The target is a plasmid stabilization system protein from Coriobacteriia.

Target sequence: MLDLVWRPRAHLDRESIAFYLGFERKSPQAALDAMQRIDAALDRVRAFPESGGHLHMDDLHYTEYRTVFANPYTVYYRFDDTTLTVYRVLHQRQNIDTYALIDFDSNF

Starting minibinder sequence: QSKFDAEEMRRAYFAGDKEAVREVFRRLKQIEDPAERKRASAEFRQLLKRILAEEQALEEEEAQ

In silico complex, binder last:
Amino acid sequence: MLDLVWRPRAHLDRESIAFYLGFERKSPQAALDAMQRIDAALDRVRAFPESGGHLHMDDLHYTEYRTVFANPYTVYYRFDDTTLTVYRVLHQRQNIDTYALIDFDSNF
Amino acid sequence: QSKFDAEEMRRAYFAGDKEAVREVFRRLKQIEDPAERKRASAEFRQLLKRILAEEQALEEEEAQ
């Protein structure tokens, strides 16, 4: 099972989801359930990294990113022989646009 | 560095002080140090668990 690493922006994504659900929508249960679904999705791809989908964009430089669904969120990751790295966690209705791609390539 | 204060956020939540809750969360987002961010994220998750447990206890008390 691969080691799990969260990029800083992915931490912010997860925290923003939990804050919205728990504090804006005042549903701590929904926030915890969402975090648990994300964790479960990540456990699946940490065990079977090739089981995730592929990010398909017109811009081919993102073809190496993989996806796993944690309804209603898509988790974007990459992996090597030891480590799975989470890059973003976005709601399925959010567009992967130039702004999101910049965060993938940022040196933060 | 900004300090995340889980107790301040909990108090603000139960007081219905939405602006205070947002301000505490903004400080969490501003943490730049990776080790401090990781600790604050863990505290944030534990805060959600505490709030849920406290709300459930209140709901059980009101149902009696």

All structures and binding outcomes here are computational predictions, and none has been measured in an experiment.

The first candidate carries p.Leu48Ile in the binder's third helix, where leucine rests against target Phe23, Ala31 and Leu32. Predicted binding is improved over the starting design, and this candidate becomes the current lead. Ile48 keeps those partners and also reaches target Pro28. Isoleucine is similarly hydrophobic but branches closer to the backbone, a shape that may fit this nonpolar patch better.

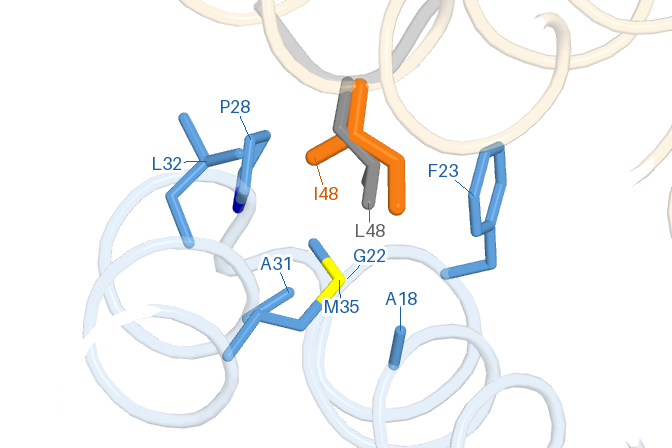
The binder's p.Leu48Ile substitution, with the old side chain in gray, the new one in orange and target residues including Phe23, Pro28, Ala31 and Leu32 in blue. These views use one predicted model apiece and draw its polar contacts as dashes; the text goes by what most predictions agree on, which may be fewer bonds.

The next candidate combines p.Ile48Phe and p.Lys49Phe. Binder Ile48 sits in the patch just described, and its neighbor Lys49 lies against target Leu32. The pair is predicted to be strongly deleterious and is dropped. The binder can no longer be placed on the target with confidence. A phenyl ring may be too bulky at position 48, but the effects of the two substitutions cannot be separated.

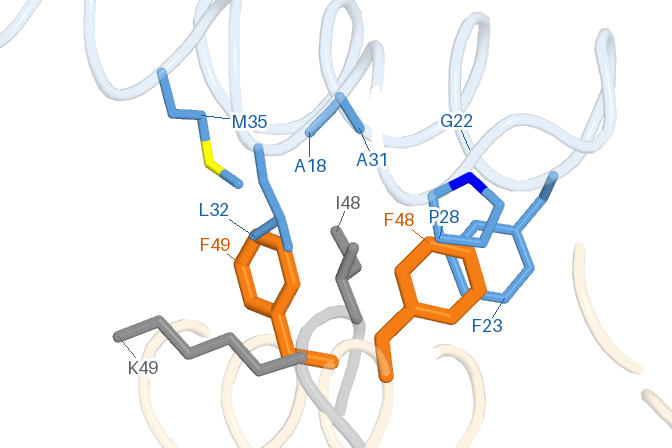
The p.Ile48Phe and p.Lys49Phe substitutions, overlaid on the earlier design's pose near target Phe23, Pro28 and Leu32.

Substitutions p.Val21Thr and p.Lys38Glu are tested together. Val21, in the binder's second helix, touches target Phe19 and Phe23, while Lys38, in the third, has no consistent partner. Predicted binding is stronger, and both join Ile48 in the current lead. Thr21 retains the phenylalanine contacts, and Glu38 only grazes target His11. Elsewhere, binder Tyr13 gains packing and a backbone hydrogen bond with target Lys26, and binder Lys18 hydrogen bonds to the backbone of target Glu24. A small shift in how the binder sits could explain the gain, though neither substitution can be credited alone.

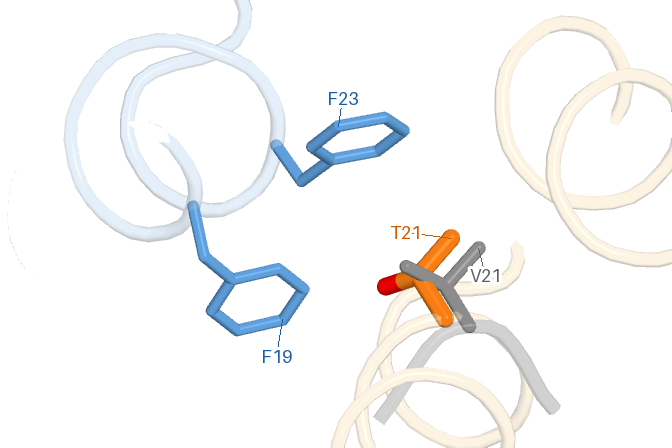
The p.Val21Thr substitution beside target Phe19 and Phe23.

With p.Lys49Ala, the binder lysine that leans on target Leu32 is cut back to a methyl group. Predicted binding is essentially unchanged, so the current lead keeps Lys49. Alanine still touches Leu32, and binder Ile48 picks up target Ala18. The lysine's charge and length appear to add little here.

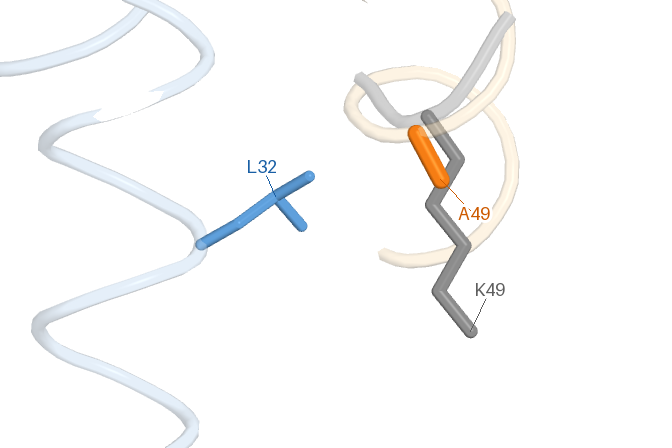
The p.Lys49Ala substitution next to target Leu32.

Another candidate pairs p.Phe25Leu with p.Lys49Glu. Phe25, in the binder's second helix, spans target Glu15, Ser16 and Phe19, and Lys49 contacts target Leu32. Together they are predicted to diminish binding sharply, and neither is kept. Leu25 reaches only Phe19, while Glu49 stays on Leu32. Binder Lys29 gains a hydrogen bond to target Ser16, and binder Arg37 meets target His11. The cost could come from leucine's fit at position 25, the charge reversal at position 49, or both.

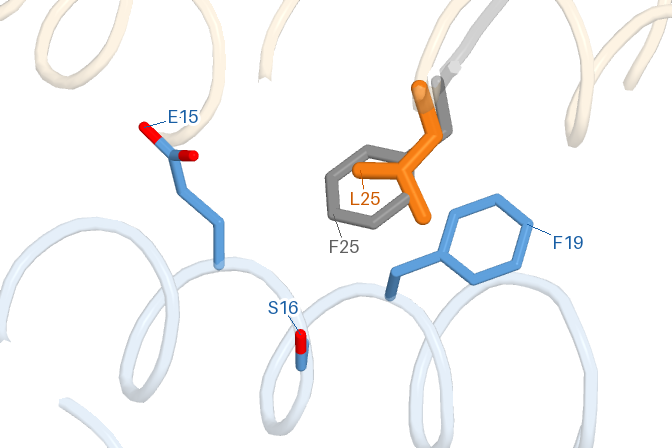
The p.Phe25Leu substitution with target Glu15, Ser16 and Phe19.

In the binder's third helix, p.Arg45His replaces an arginine that touches target Met35 and forms a salt bridge with target Asp39, but also lies near the positive charge of target Arg14. The substitution is predicted to be neutral, and the current lead stands. His45 keeps only the Met35 contact, while binder Arg37 gains target Leu12. Losing the salt bridge may roughly cancel the relief from charge repulsion.

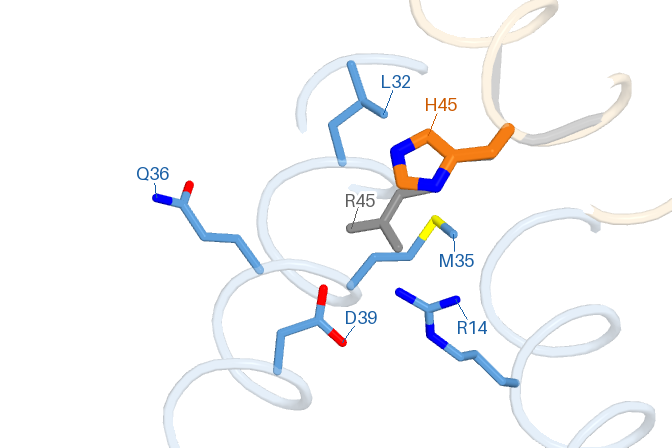
The p.Arg45His substitution among target Arg14, Met35 and Asp39.

Next, p.Lys29Arg alters a second-helix residue of the binder that rests on target Leu12. Predicted binding stays about the same, and Lys29 is retained. Arginine keeps Leu12 and adds a hydrogen bond to target Ser16. However, binder Thr21 loses target Phe19, and binder Arg45 loses target Met35 and Asp39, so the local gain may be offset elsewhere.

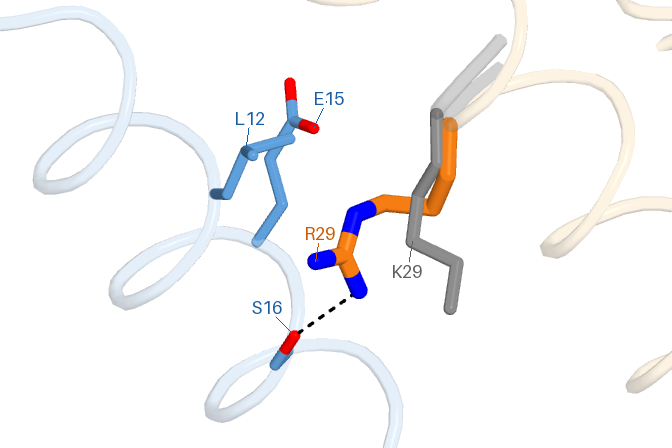
The p.Lys29Arg substitution near target Leu12, Glu15 and Ser16.

The p.Leu47Glu candidate changes a leucine in the binder's third helix that lies against target Phe23. Predicted binding is greatly reduced, and Leu47 stays. No reliable bound arrangement emerges. In the current lead, Phe23 is surrounded by largely nonpolar binder side chains, and a carboxylate among them would probably shed water without finding a compensating partner.

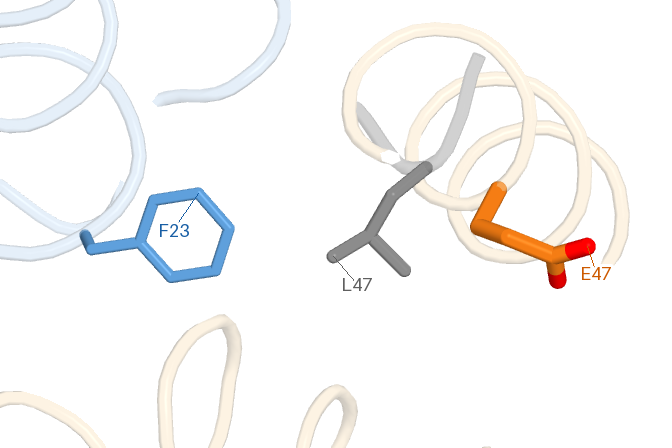
The p.Leu47Glu substitution, superimposed on the earlier design's pose beside target Phe23.

Substitution p.Arg45Leu puts an aliphatic side chain in place of the binder arginine that sits among target Arg14, Met35 and Asp39. There is no appreciable change in predicted binding, and the current lead is kept. Leu45 packs against Arg14 and Met35, while binder Arg37 gains target Leu12 and binder Ile48 gains target Ala18. The added packing and lost repulsion seem only to make up for the missing salt bridge.

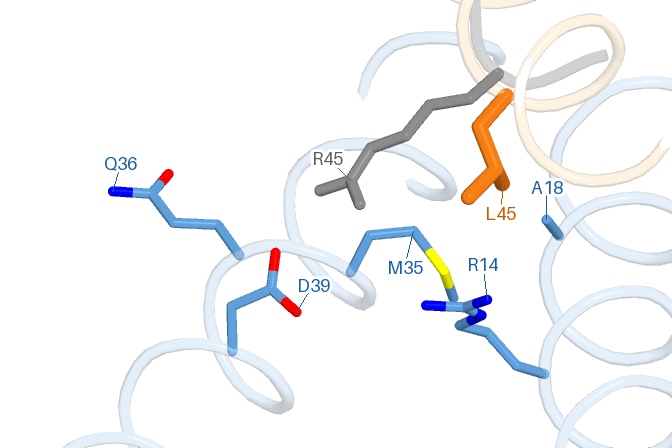
The p.Arg45Leu substitution with target Arg14, Ala18, Met35 and Asp39.

With p.Arg45Tyr, the same arginine, bridged to target Asp39 and touching Met35, gives way to a phenol ring. This is predicted to be neutral and is not carried forward. Tyr45 covers target Arg14, Glu15, Ala18 and Met35 and hydrogen bonds to the Glu15 backbone, and binder Ile48 again reaches Ala18. The contacts do not explain why this broader footprint brings no gain.

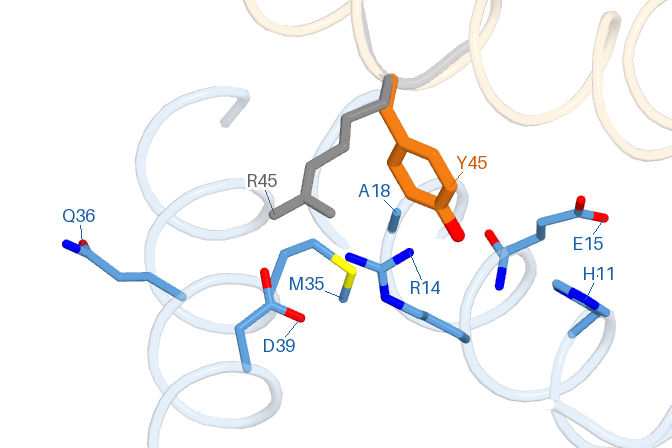
The p.Arg45Tyr substitution with target Arg14, Glu15, Ala18 and Met35.

The p.Arg45Lys candidate exchanges the arginine near target Arg14, Met35 and Asp39 for another positive residue. Predicted binding is effectively unchanged, leaving the current lead in place. Lys45 preserves the Met35 contact and the Asp39 salt bridge without the close approach to Arg14, so it probably does much the same job as arginine.

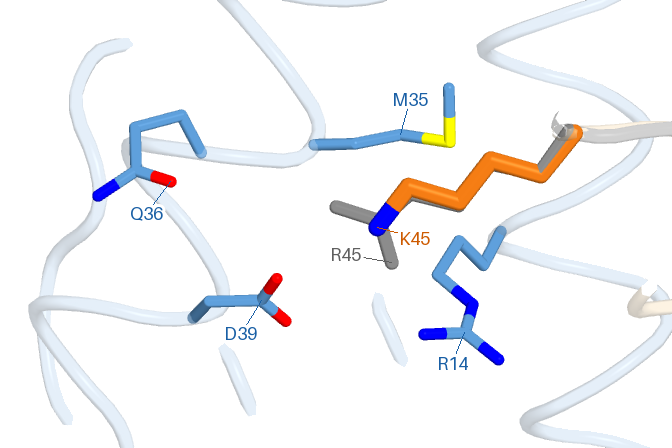
The p.Arg45Lys substitution near target Arg14, Met35 and Asp39.

Substitution p.Arg45Phe trades that arginine, with its contacts to target Met35 and Asp39, for a plain aromatic ring. It is predicted to boost binding, and Phe45 enters the current lead. The ring lies across target Arg14, Glu15, Ala18 and Met35. Binder Arg22 adds packing against target Glu24, and binder Ile48 gains target Ala18 while losing Ala31. Removing the charge is unlikely to be the whole reason, since histidine and leucine are neutral. Broad nonpolar coverage may be what helps. Tyrosine reaches the same residues, but perhaps pays a price for partly burying its hydroxyl.

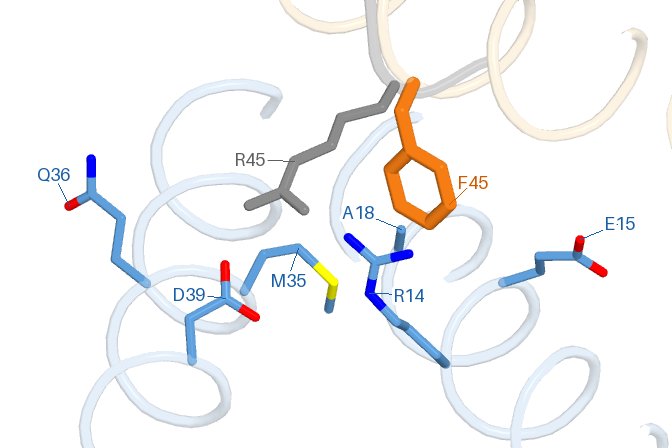
The p.Arg45Phe substitution with target Arg14, Glu15, Ala18 and Met35.

In the binder's second helix, p.Phe25Ile replaces the ring that covers target Glu15, Ser16 and Phe19. Predicted binding is about level with the current lead, which keeps Phe25. Ile25 touches only Phe19, and binder Lys29 gains a hydrogen bond to Ser16. Packing is lost between binder Arg22 and target Glu24, and between binder Leu47 and target Phe23. The ring thus appears dispensable. This casts some suspicion on Glu49 in the earlier pairing with Leu25, although both the side chain at position 25 and the background differ.

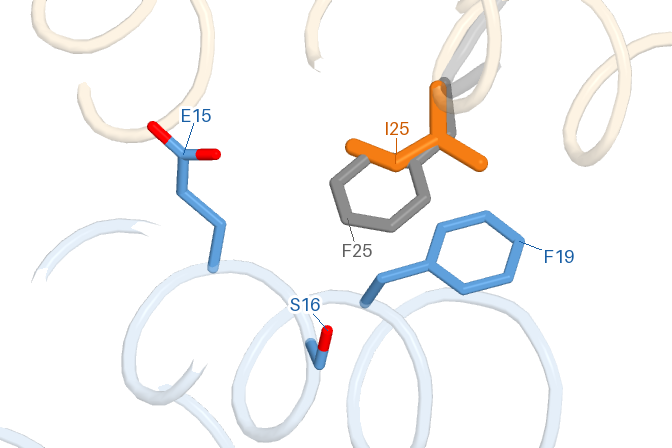
The p.Phe25Ile substitution beside target Glu15, Ser16 and Phe19.

The p.Leu47Gln candidate puts an uncharged amide where the binder's leucine meets target Phe23. Predicted binding is far weaker, and the substitution is discarded. As with glutamate, the modelled complex is too uncertain to read contacts from. The shared result suggests that polarity, even without charge, is the problem, whether it disturbs the packing around Phe23 or the binder's own core.

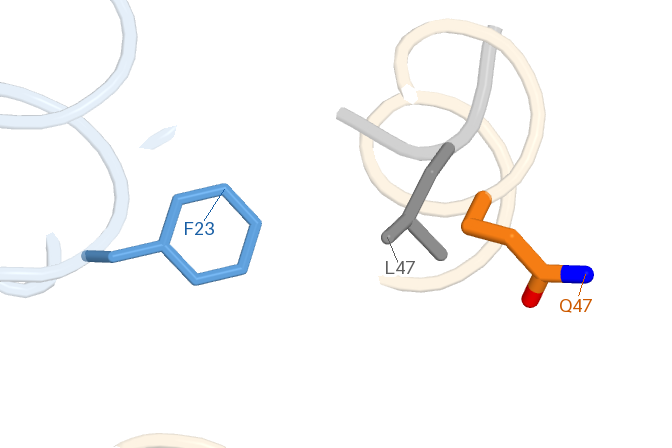
The p.Leu47Gln substitution, overlaid on the earlier design's pose next to target Phe23.

Farther along the binder's third helix, p.Leu52Tyr enlarges a residue that contacts target Gln29 and Leu32. The effect is predicted to be neutral, so Leu52 remains. Tyrosine has the same partners, suggesting that this edge of the interface has room for a ring but offers it nothing extra.

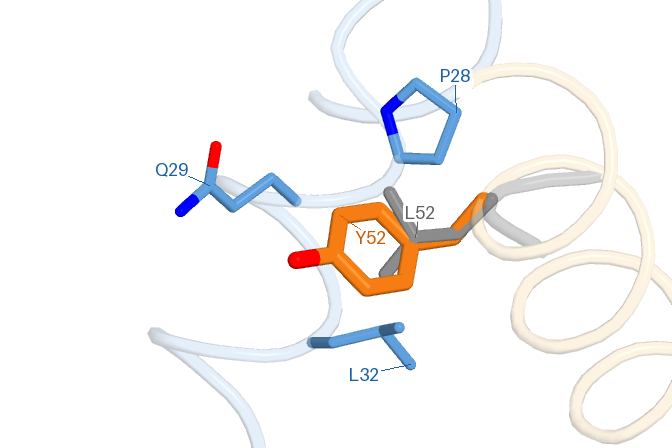
The p.Leu52Tyr substitution near target Pro28, Gln29 and Leu32.

Substitutions p.Arg22His and p.Ile48Thr come as a pair. Binder Arg22, in the second helix, touches target Phe19 and forms a salt bridge with target Glu24, while binder Ile48 contacts target Ala18, Phe23, Pro28 and Leu32. The combination is predicted to diminish binding severely, and the current lead stands. No trustworthy placement of the binder is obtained. A shorter, mostly uncharged histidine would probably lose the salt bridge, and threonine would bring a hydroxyl into a nonpolar patch, so either or both may be responsible.

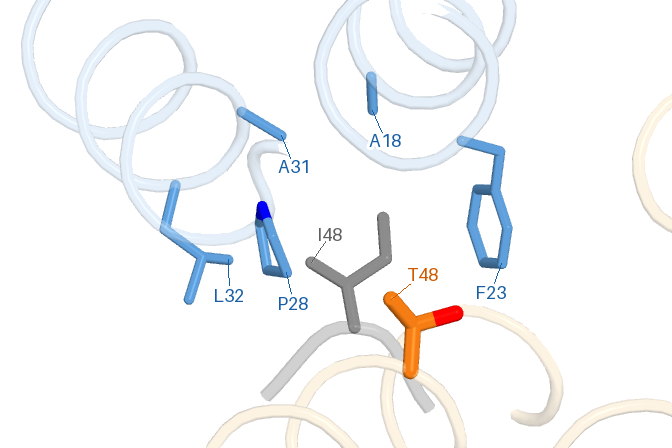
The p.Ile48Thr substitution, superimposed on the earlier design's pose among target Ala18, Phe23, Pro28 and Leu32.

The best design overall carries p.Val21Thr, p.Lys38Glu, p.Arg45Phe and p.Leu48Ile. Its predicted binding is much stronger than that of the starting design, and its interface is modelled with confidence.

Final sequence: QSKFDAEEMRRAYFAGDKEATREVFRRLKQIEDPAERERASAEFFQLIKRILAEEQALEEEEAQ

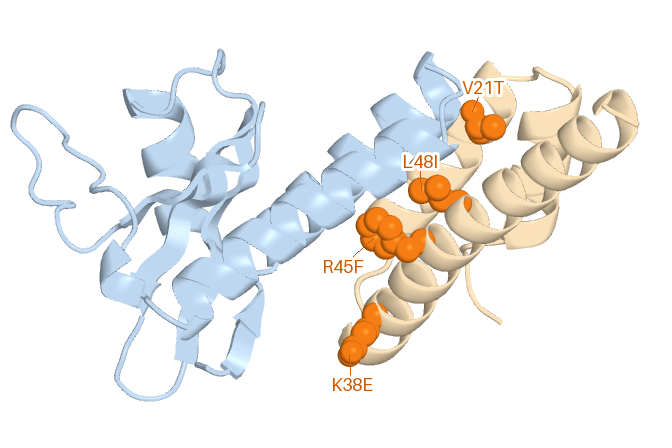
The whole final complex, with the target in pale blue, the binder in pale orange and the side chains that differ from the start as orange spheres.

The predictions favor a binder that wraps target Phe19 and Phe23 in a largely nonpolar surface, supplied here by Met9, Tyr13, Thr21, Phe25, Phe44, Leu47, Ile48 and Ile51. Of the residues tried, they prefer leucine at binder position 47, isoleucine at 48 facing target Pro28 and Leu32, and phenylalanine at 45 facing target Ala18 and Met35. Polar contacts border this core, though their individual worth is untested: binder Arg37 and Ser41 engage target Glu15, binder Lys18 and Arg22 engage target Glu24, and binder Tyr13 meets target Lys26. Binder Thr21 and Glu38 are supported only as a pair.

Individually, the binder tolerates Ile25, Arg29, Ala49 and Tyr52 without predicted gain. The predictions argue most clearly against a polar or charged residue at position 47, and also against the combinations of Phe48 with Phe49, Leu25 with Glu49, and His22 with Thr48. Overall, they favor well-fitted hydrophobic side chains in the core, and an added contact or hydrogen bond does not by itself ensure stronger predicted binding.